# Mutating a minibinder against GTP pyrophosphokinase

The target is a bacterial GTP pyrophosphokinase: MSNLERAIILATRAHAGQIDRSGQPYILHPLRVMLKMSSEEARIVAVLHDVLEDTDVTAHDLAAEGFSEEIVEAVQAMSRQEDEDYEDFVLRAKQNSLARTVKMADIEDNMDPSRNVEPSEKDMERLSKYGKALDELMTETENAR

The starting binder is: SREEENIRELKEILRFLERIMRRLEEEGDGDDEDREALRFLKVQYEEAKRELERKERELRARQ

Here is the predicted structure of the unmutated complex.
């Protein structure tokens, strides 16, 4: 069984019973993000990207499942730390090439109006924050090195 | 269109879930973890399938 299939199994179990704002299974979000990825490593990170933040799965559990250090580090980079400012979180995720790629698709899925029919004022503030974050992630980092 | 893209995404998700469920039935039918994983996958598969059918009806209604 491939590492992507094992990641889908793990994420489906970990997110079991979680629903999104429209009442659909939460697991559909990471699966949609996965579909936007072009490499197996990026697909695995996409599938797993919320398990550390939203479930009781740990980085140790991911390593024990056999995911590479590169994958585990990228999933950790996708996971906001306690008391971390959102802008600092985005900059930290940007430093990891796998996480950067996945985070852009994650933000795009979160901004999709087809799944948020009646946005509140808080939704509009969140969309503005997402747009700023996406602009930051698209900016080249190579000149900074 | 965005609606047609959503339908294609759901179809591809269903294909992934079908492949994994088939492999679990063939390879993993020996323990409780595999049976539990298969049960959760079946629920997600049926939910995604209902969503696909709904979106297909909506697309046809627009034509």
């Amino acid at each position: 069984m491939s590492n992507l299939e094992r990641a889908i199994i793990l994420a489906t179990r970990a997110h079991a019973g979680q629903i999104d704002r429209s009442g659909q299974p939460y697991i559909l979000h990471p699966l949609r993000v996965m579909l936007k990825m072009s490499s197996e490593e990026a697909r695995i990170v996409a599938v797993l990207h919320d398990v550390l933040e939203d479930t009781d799965v740990t980085a140790h559990d991911l390593a024990a499942e056999g995911f590479s250090e590169e994958i585990v580090e990228a999933v950790q980079a996708m996971s906001r730390q306690e008391d971390e400012d959102y802008e600092d979180f985005v900059l930290r995720a940007k430093q990891n090439s796998l996480a950067r790629t996945v985070k852009m698709a994650d933000i795009e899925d979160n901004m999709d109006p087809s799944r948020n029919v009646e946005p509140s004022e808080k939704d509009m503030e969140r969309l503005s924050k997402y747009g700023k974050a996406l602009d930051e992630l698209m900016t080249e980092t190579e000149n900074a090195r | 269109s965005r609606e047609e893209e959503n339908i294609r995404e759901l179809k591809e998700i269903l294909r992934f879930l079908e492949r994994i469920m088939r492999r679990l039935e063939e390879e993993g039918d020996g323990d409780d973890e595999d049976r539990e994983a298969l049960r959760f996958l079946k629920v997600q598969y049926e939910e995604a399938k209902r969503e696909l059918e709904r979106k297909e009806r909506e697309l046809r209604a627009r034509q």

All structures and binding outcomes here are computed, not measured in an experiment.

## Round 1: E9A/L24H

Predicted binding after E9A/L24H is sharply reduced. In the binder, E9 rests against target L35, which alanine hardly reaches. Binder L24 lies against target M1 and I9, while the more polar histidine keeps only I9. Both mutations thin out contact with greasy side chains, so either could be responsible.

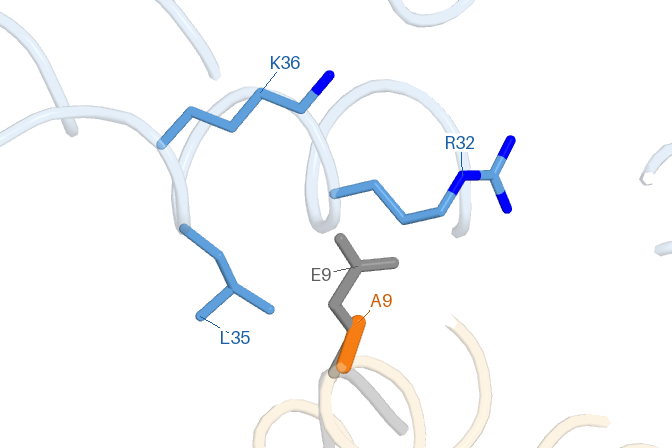
E9A near target R32, L35 and K36, with the old side chain in gray, the new one in orange and target residues in blue. These views use one predicted model apiece and draw its polar contacts as dashes; the description keeps to bonds found in a majority of the models.

## Round 2: I20L

Bottom line on I20L: much poorer predicted binding. Isoleucine, in the binder's first helix, fits against target E5, I8 and I9. Leucine loses E5, and binder R23 slips off target M1. The two side chains are the same size but branch at different carbons, which suggests that shape matters here.

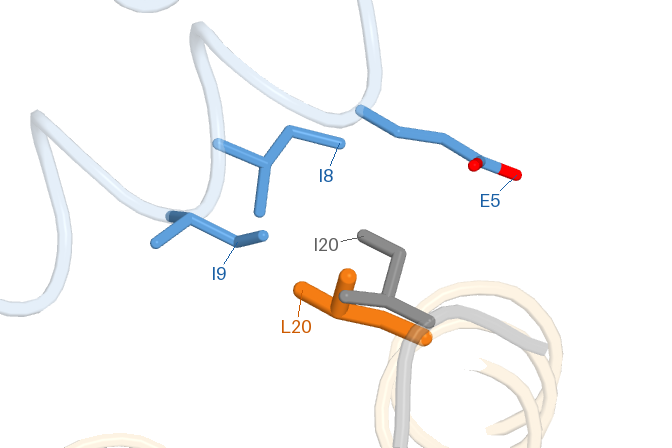
I20L with target E5, I8 and I9.

## Round 3: E12D/Q44Y

The short version for E12D/Q44Y: far worse predicted binding. In the parent sequence, E12 contacts target L35, and Q44, in the second helix, contacts target P25 and I27. The variant has no reliable modelled pose. Aspartate may be too short or tyrosine too bulky, but the pair cannot be separated.

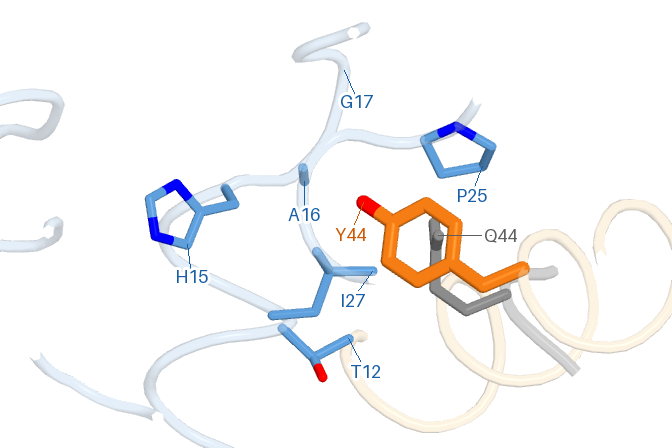
Q44Y among target T12, A16, P25 and I27.

## Round 4: E27R/A48G

Between the parent sequence and E27R/A48G, the better predicted binder is the parent. Binder E27 only grazes target M1, and arginine brings a positive charge near target R6. Glycine gives up A48's faint contact with target L28. Charge repulsion could explain the decline, as could glycine's tendency to loosen a helix.

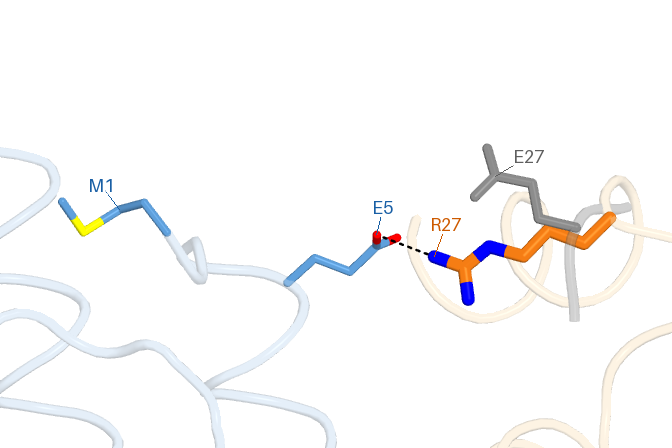
E27R near target M1 and E5.

## Round 5: E12Q/R23H

In the modelled complex, E12Q/R23H is a strongly affinity-reducing change. Binder E12 leans on target L35, while R23 lies against target M1 and forms a salt bridge with E5. Histidine is shorter and mostly uncharged, so it is unlikely to keep that bridge. With two mutations and no trustworthy pose, the cause stays open.

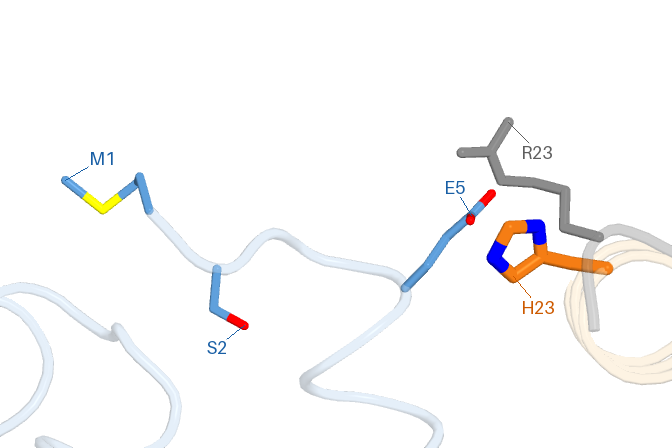
R23H near target M1, S2 and E5.

## Round 6: F40M/K55E

The F40M/K55E change is predicted to help binding. In the second helix, F40 contacts target R13 and A16, whereas methionine keeps just A16. Binder position 55 makes no lasting target contact with either side chain. A flexible methionine may settle more easily than a rigid ring, but the contacts do not explain the gain. Both mutations join the parent sequence.

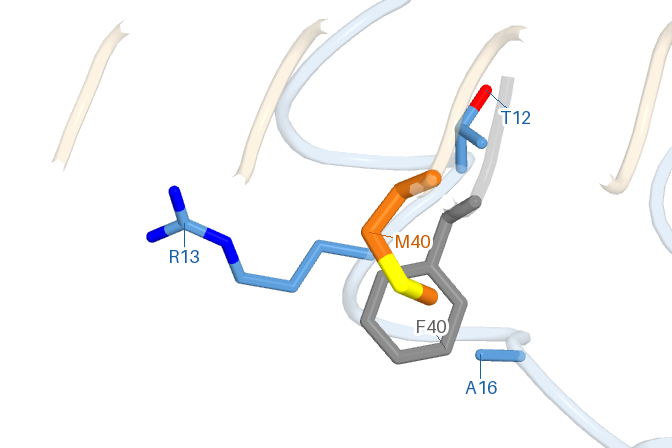
F40M beside target T12, R13 and A16.

## Round 7: R23N

Predicted binding after R23N is about unchanged. Asparagine drops arginine's contact with target M1 and replaces the salt bridge to target E5 with a hydrogen bond. A neutral polar partner for E5 apparently suffices, so losing the charge alone probably does not explain round 5. The parent keeps R23.

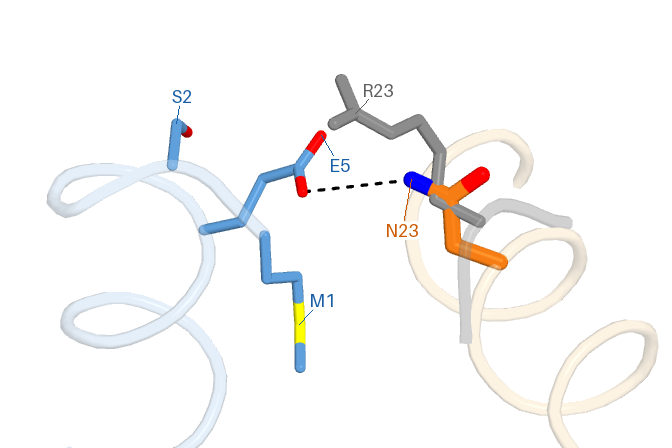
R23N near target M1, S2 and E5.

## Round 8: Q44F

Bottom line on Q44F: a steep fall in predicted binding. Glutamine now sits against target T12 and I27, and with phenylalanine the binder cannot be placed reliably. This single mutation suggests that the site has little room for an aromatic ring, which would also fit the tyrosine result in round 3.

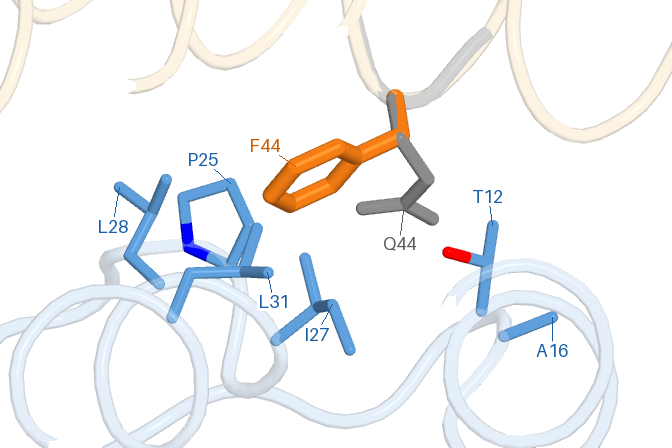
Q44F laid onto the earlier design's pose, among target T12, P25, I27 and L28.

## Round 9: L10W/L17I

The short version for L10W/L17I: predicted binding is much weaker. In the first helix, L10 nestles against target L28, and L17 just brushes target I8. No dependable pose emerges for the variant. Tryptophan could crowd the interface, or isoleucine could disturb the binder's own packing.

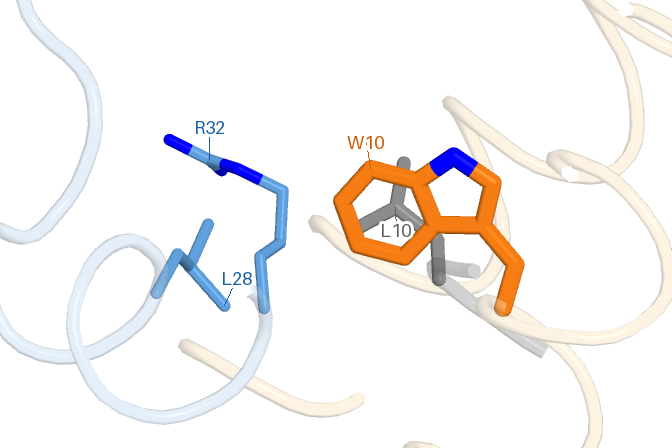
L10W near target L28 and R32.

## Round 10: L17R

Between the parent sequence and L17R, the better predicted binder is the parent, by a wide margin. Although L17 scarcely meets target I8, arginine here leaves the complex without a convincing pose. The leucine may support the binder's core or sit over a greasy part of the target, and either setting would be costly for a long, charged side chain.

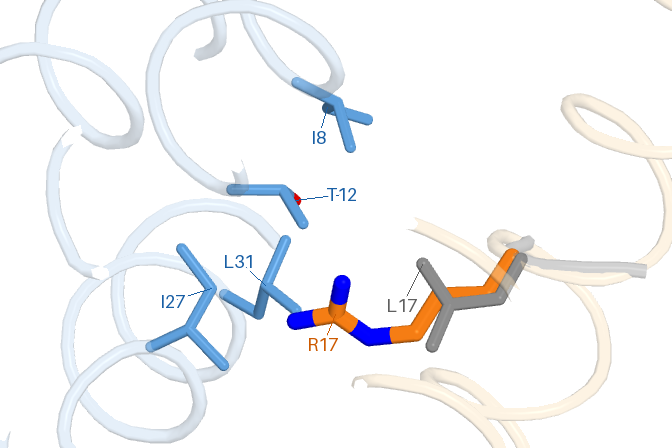
L17R laid onto the earlier design's pose, near target I8, T12, I27 and L31.

## Round 11: E9K

In the modelled complex, E9K is a strongly affinity-reducing change. Binder E9 contacts target L35 and, in this parent, forms a salt bridge with target K36. Lysine keeps the L35 contact but puts a positive charge beside K36. Turning attraction into repulsion is the probable cause, and the alanine of round 1 also lacked the negative charge.

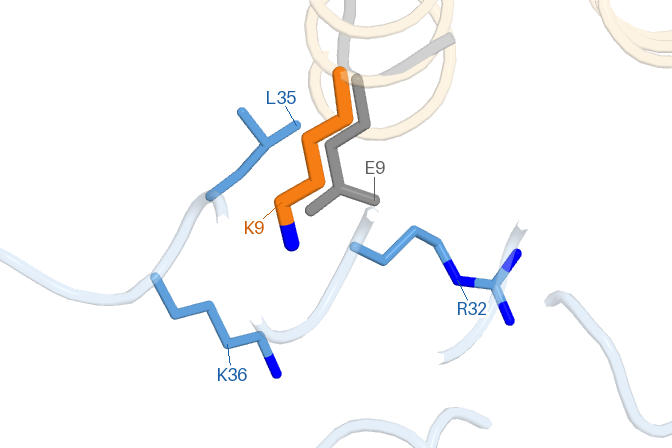
E9K with target R32, L35 and K36.

## Round 12: A37F/Q44L

The A37F/Q44L change is predicted to hurt binding badly. Binder A37 hardly reaches target I9, while phenylalanine presses against I9 and R13. Leucine at 44 keeps target T12 and I27 and adds P25. The extra contact does not explain the loss, although every variant that replaces Q44 has fared poorly, hinting that its slim, polar side chain matters.

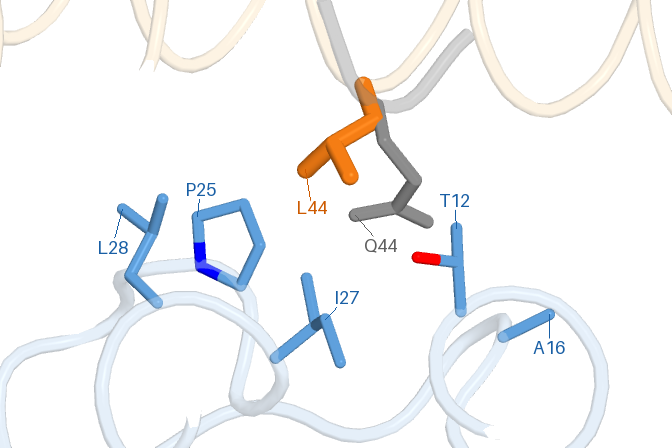
Q44L among target T12, A16, P25, I27 and L28.

## Round 13: R19Y/E33D

Predicted binding after R19Y/E33D is greatly reduced. Binder R19 forms a salt bridge with target E5, which tyrosine only skims. Binder position 33 stays at the fringe of target R13 with either acid. The lost bridge is the likelier cause, though neither mutation is tried alone.

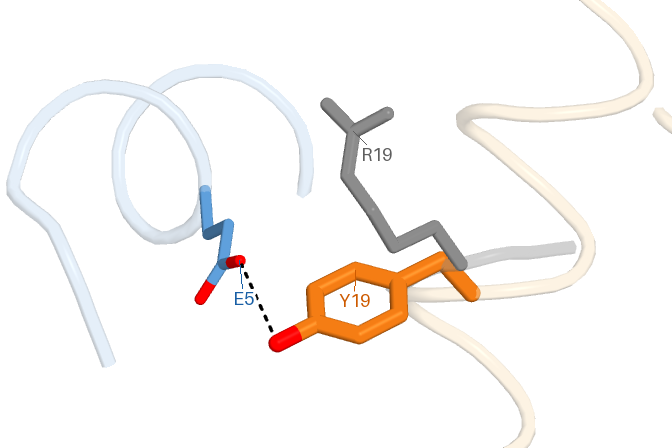
R19Y beside target E5.

## Round 14: R2F

Bottom line on R2F: poorer predicted binding. Near the binder's N-terminus, R2 by now only grazes target D112 and S114. Phenylalanine settles against target P113 instead. A large greasy ring may be a poor match for this mostly polar loop, even when it finds something to touch.

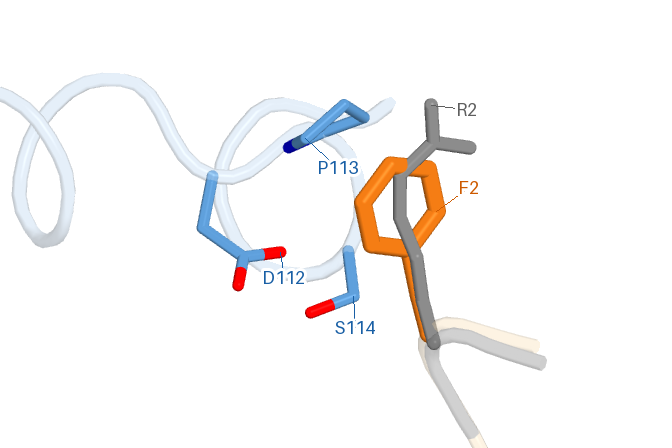
R2F beside target D112, P113 and S114.

## Round 15: F16I/A48S

The short version for F16I/A48S: better predicted binding. Binder F16 lies against target M34 and L35, whereas isoleucine makes only light contact with those two and I8. Serine at 48 brushes target L28 much as alanine does. The smaller residue at 16 might let the helix seat better, but the contacts give no clear reason and neither mutation is isolated. Both are carried forward.

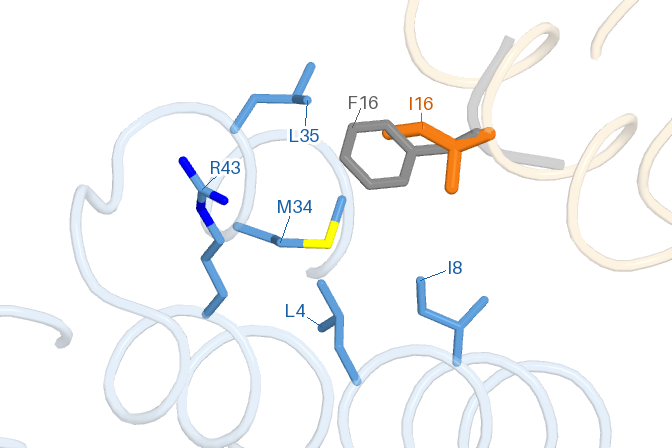
F16I among target L4, I8, M34 and L35.

## Round 16: L41E/S48Y

Between the parent sequence and L41E/S48Y, neither is the clearly better predicted binder. Glutamate at 41 keeps leucine's contact with target T12, and tyrosine at 48 reaches target Q24 and L28. Elsewhere, binder E33 gains a salt bridge with target R13, but binder Q44 loses target T12 and I27, and binder E51 loses its packing against target Q24. Gains and losses may cancel, and the parent stays as it is.

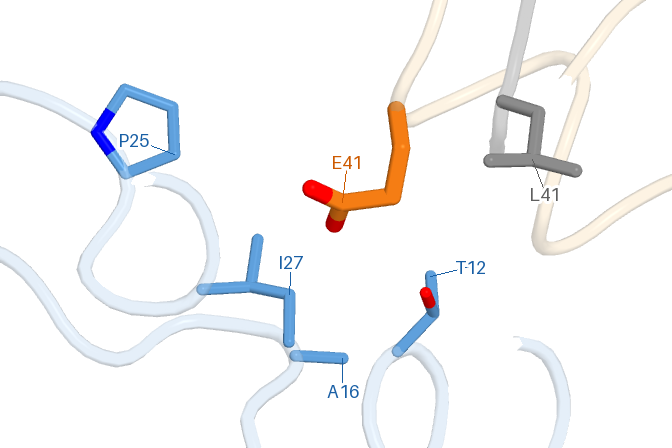
L41E near target T12, A16, P25 and I27, with the old binder laid onto the new pose.

## Round 17: E51I

In the modelled complex, E51I is an affinity-enhancing change. In the second helix, E51 touches target Q24 and hydrogen-bonds to it. Isoleucine gives up that bond but covers both Q24 and P25, while binder M40 gains contact with target R13. Nonpolar packing against the proline ring is plausibly worth more than a hydrogen bond that water can also supply. E51I enters the parent sequence.

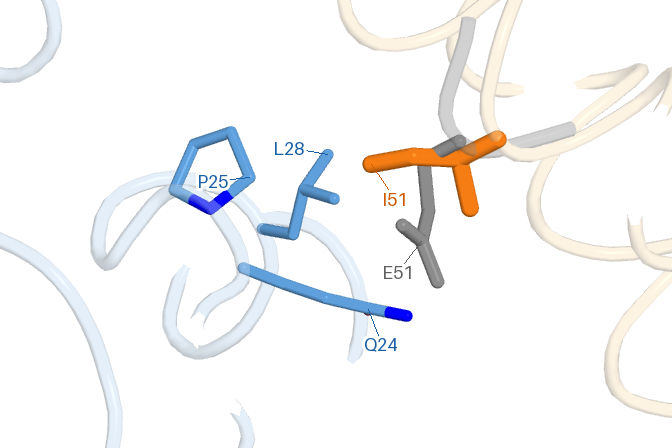
E51I with target Q24, P25 and L28.

## Round 18: R2P/D32P

The R2P/D32P change is predicted to be roughly neutral for binding. Binder R2 has only glancing contact with target D112 and S114, and proline still skims S114. Binder position 32 has no stable target contact either way. Both sit near helix starts, where proline is often tolerated. Arginine thus looks dispensable, pointing to the ring as the trouble in round 14. Neither proline is kept.

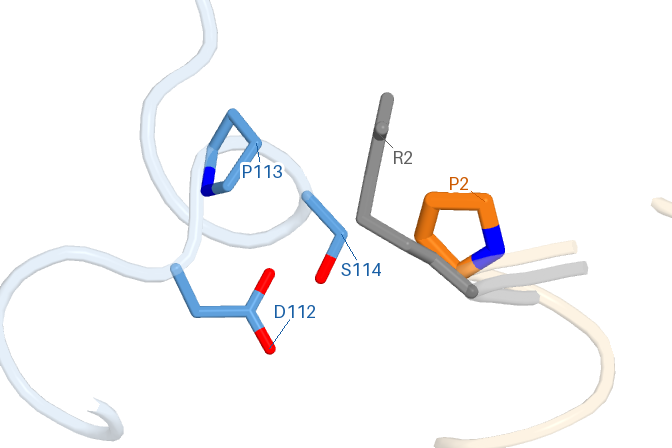
R2P beside target D112, P113 and S114.

## Round 19: L10R/R54M

Predicted binding after L10R/R54M is sharply reduced. Binder L10 rests on target L28, R54 lightly touches target Q24, and the variant yields no credible pose. Replacing a hydrophobic contact with a charge is the more obvious suspect, though R54M may contribute. Both variants that alter L10 fare badly, but each carries a second mutation.

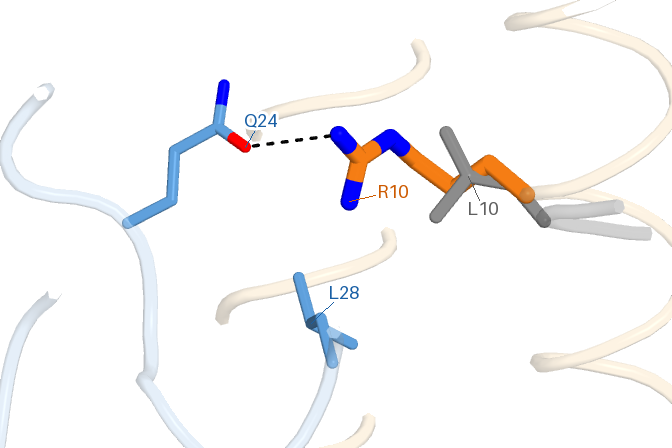
L10R near target Q24 and L28.

## What this target wants

The best design comes from round 17 and carries F16I/F40M/A48S/E51I/K55E. It has a confidently modelled interface and is predicted to bind far better than the start.

Its sequence is: SREEENIRELKEILRILERIMRRLEEEGDGDDEDREALRMLKVQYEESKRILEREERELRARQ

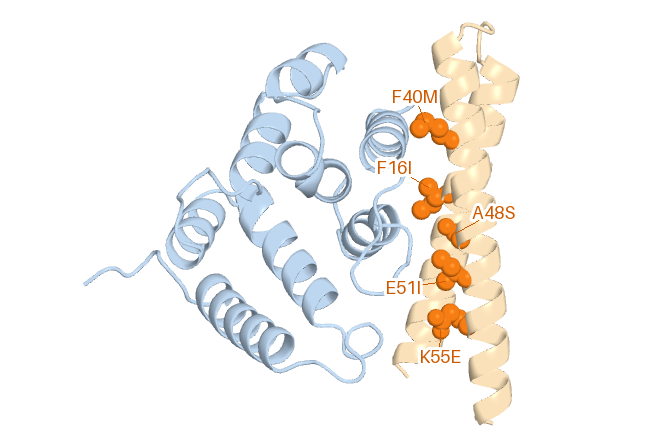
The final complex, with the target in pale blue, the binder in pale orange and side chains that differ from the start as orange spheres.

Along the binder's first helix, the predictions favor medium-sized aliphatic side chains. L10 and I13 cover target L28, with I13 also reaching L31 and L35. I20 and L24 cover target I9, and position 20 prefers isoleucine to leucine. L17 is best left alone despite its slight contact.

Around that strip, the predictions favor complementary polar groups. Binder E9 pairs with target K36 and joins binder E12 against target L35, while binder N6 hydrogen-bonds to target S114. Target E5 suits arginine or asparagine at binder position 23, and R19 seems worth keeping too.

On the second helix, the favored arrangement puts M40 against target R13, L41 against T12, and Q44 against T12, P25 and I27. Binder E47 also meets target P25, and hydrophobic I51 spans Q24 and P25.

The predictions argue against a positive charge at binder position 9, arginine at 17, and phenylalanine at 2 or 44. Paired mutations cast less certain doubt on replacing L10 or E12. Across this surface, matching shape and charge appears to count for more than adding bulk.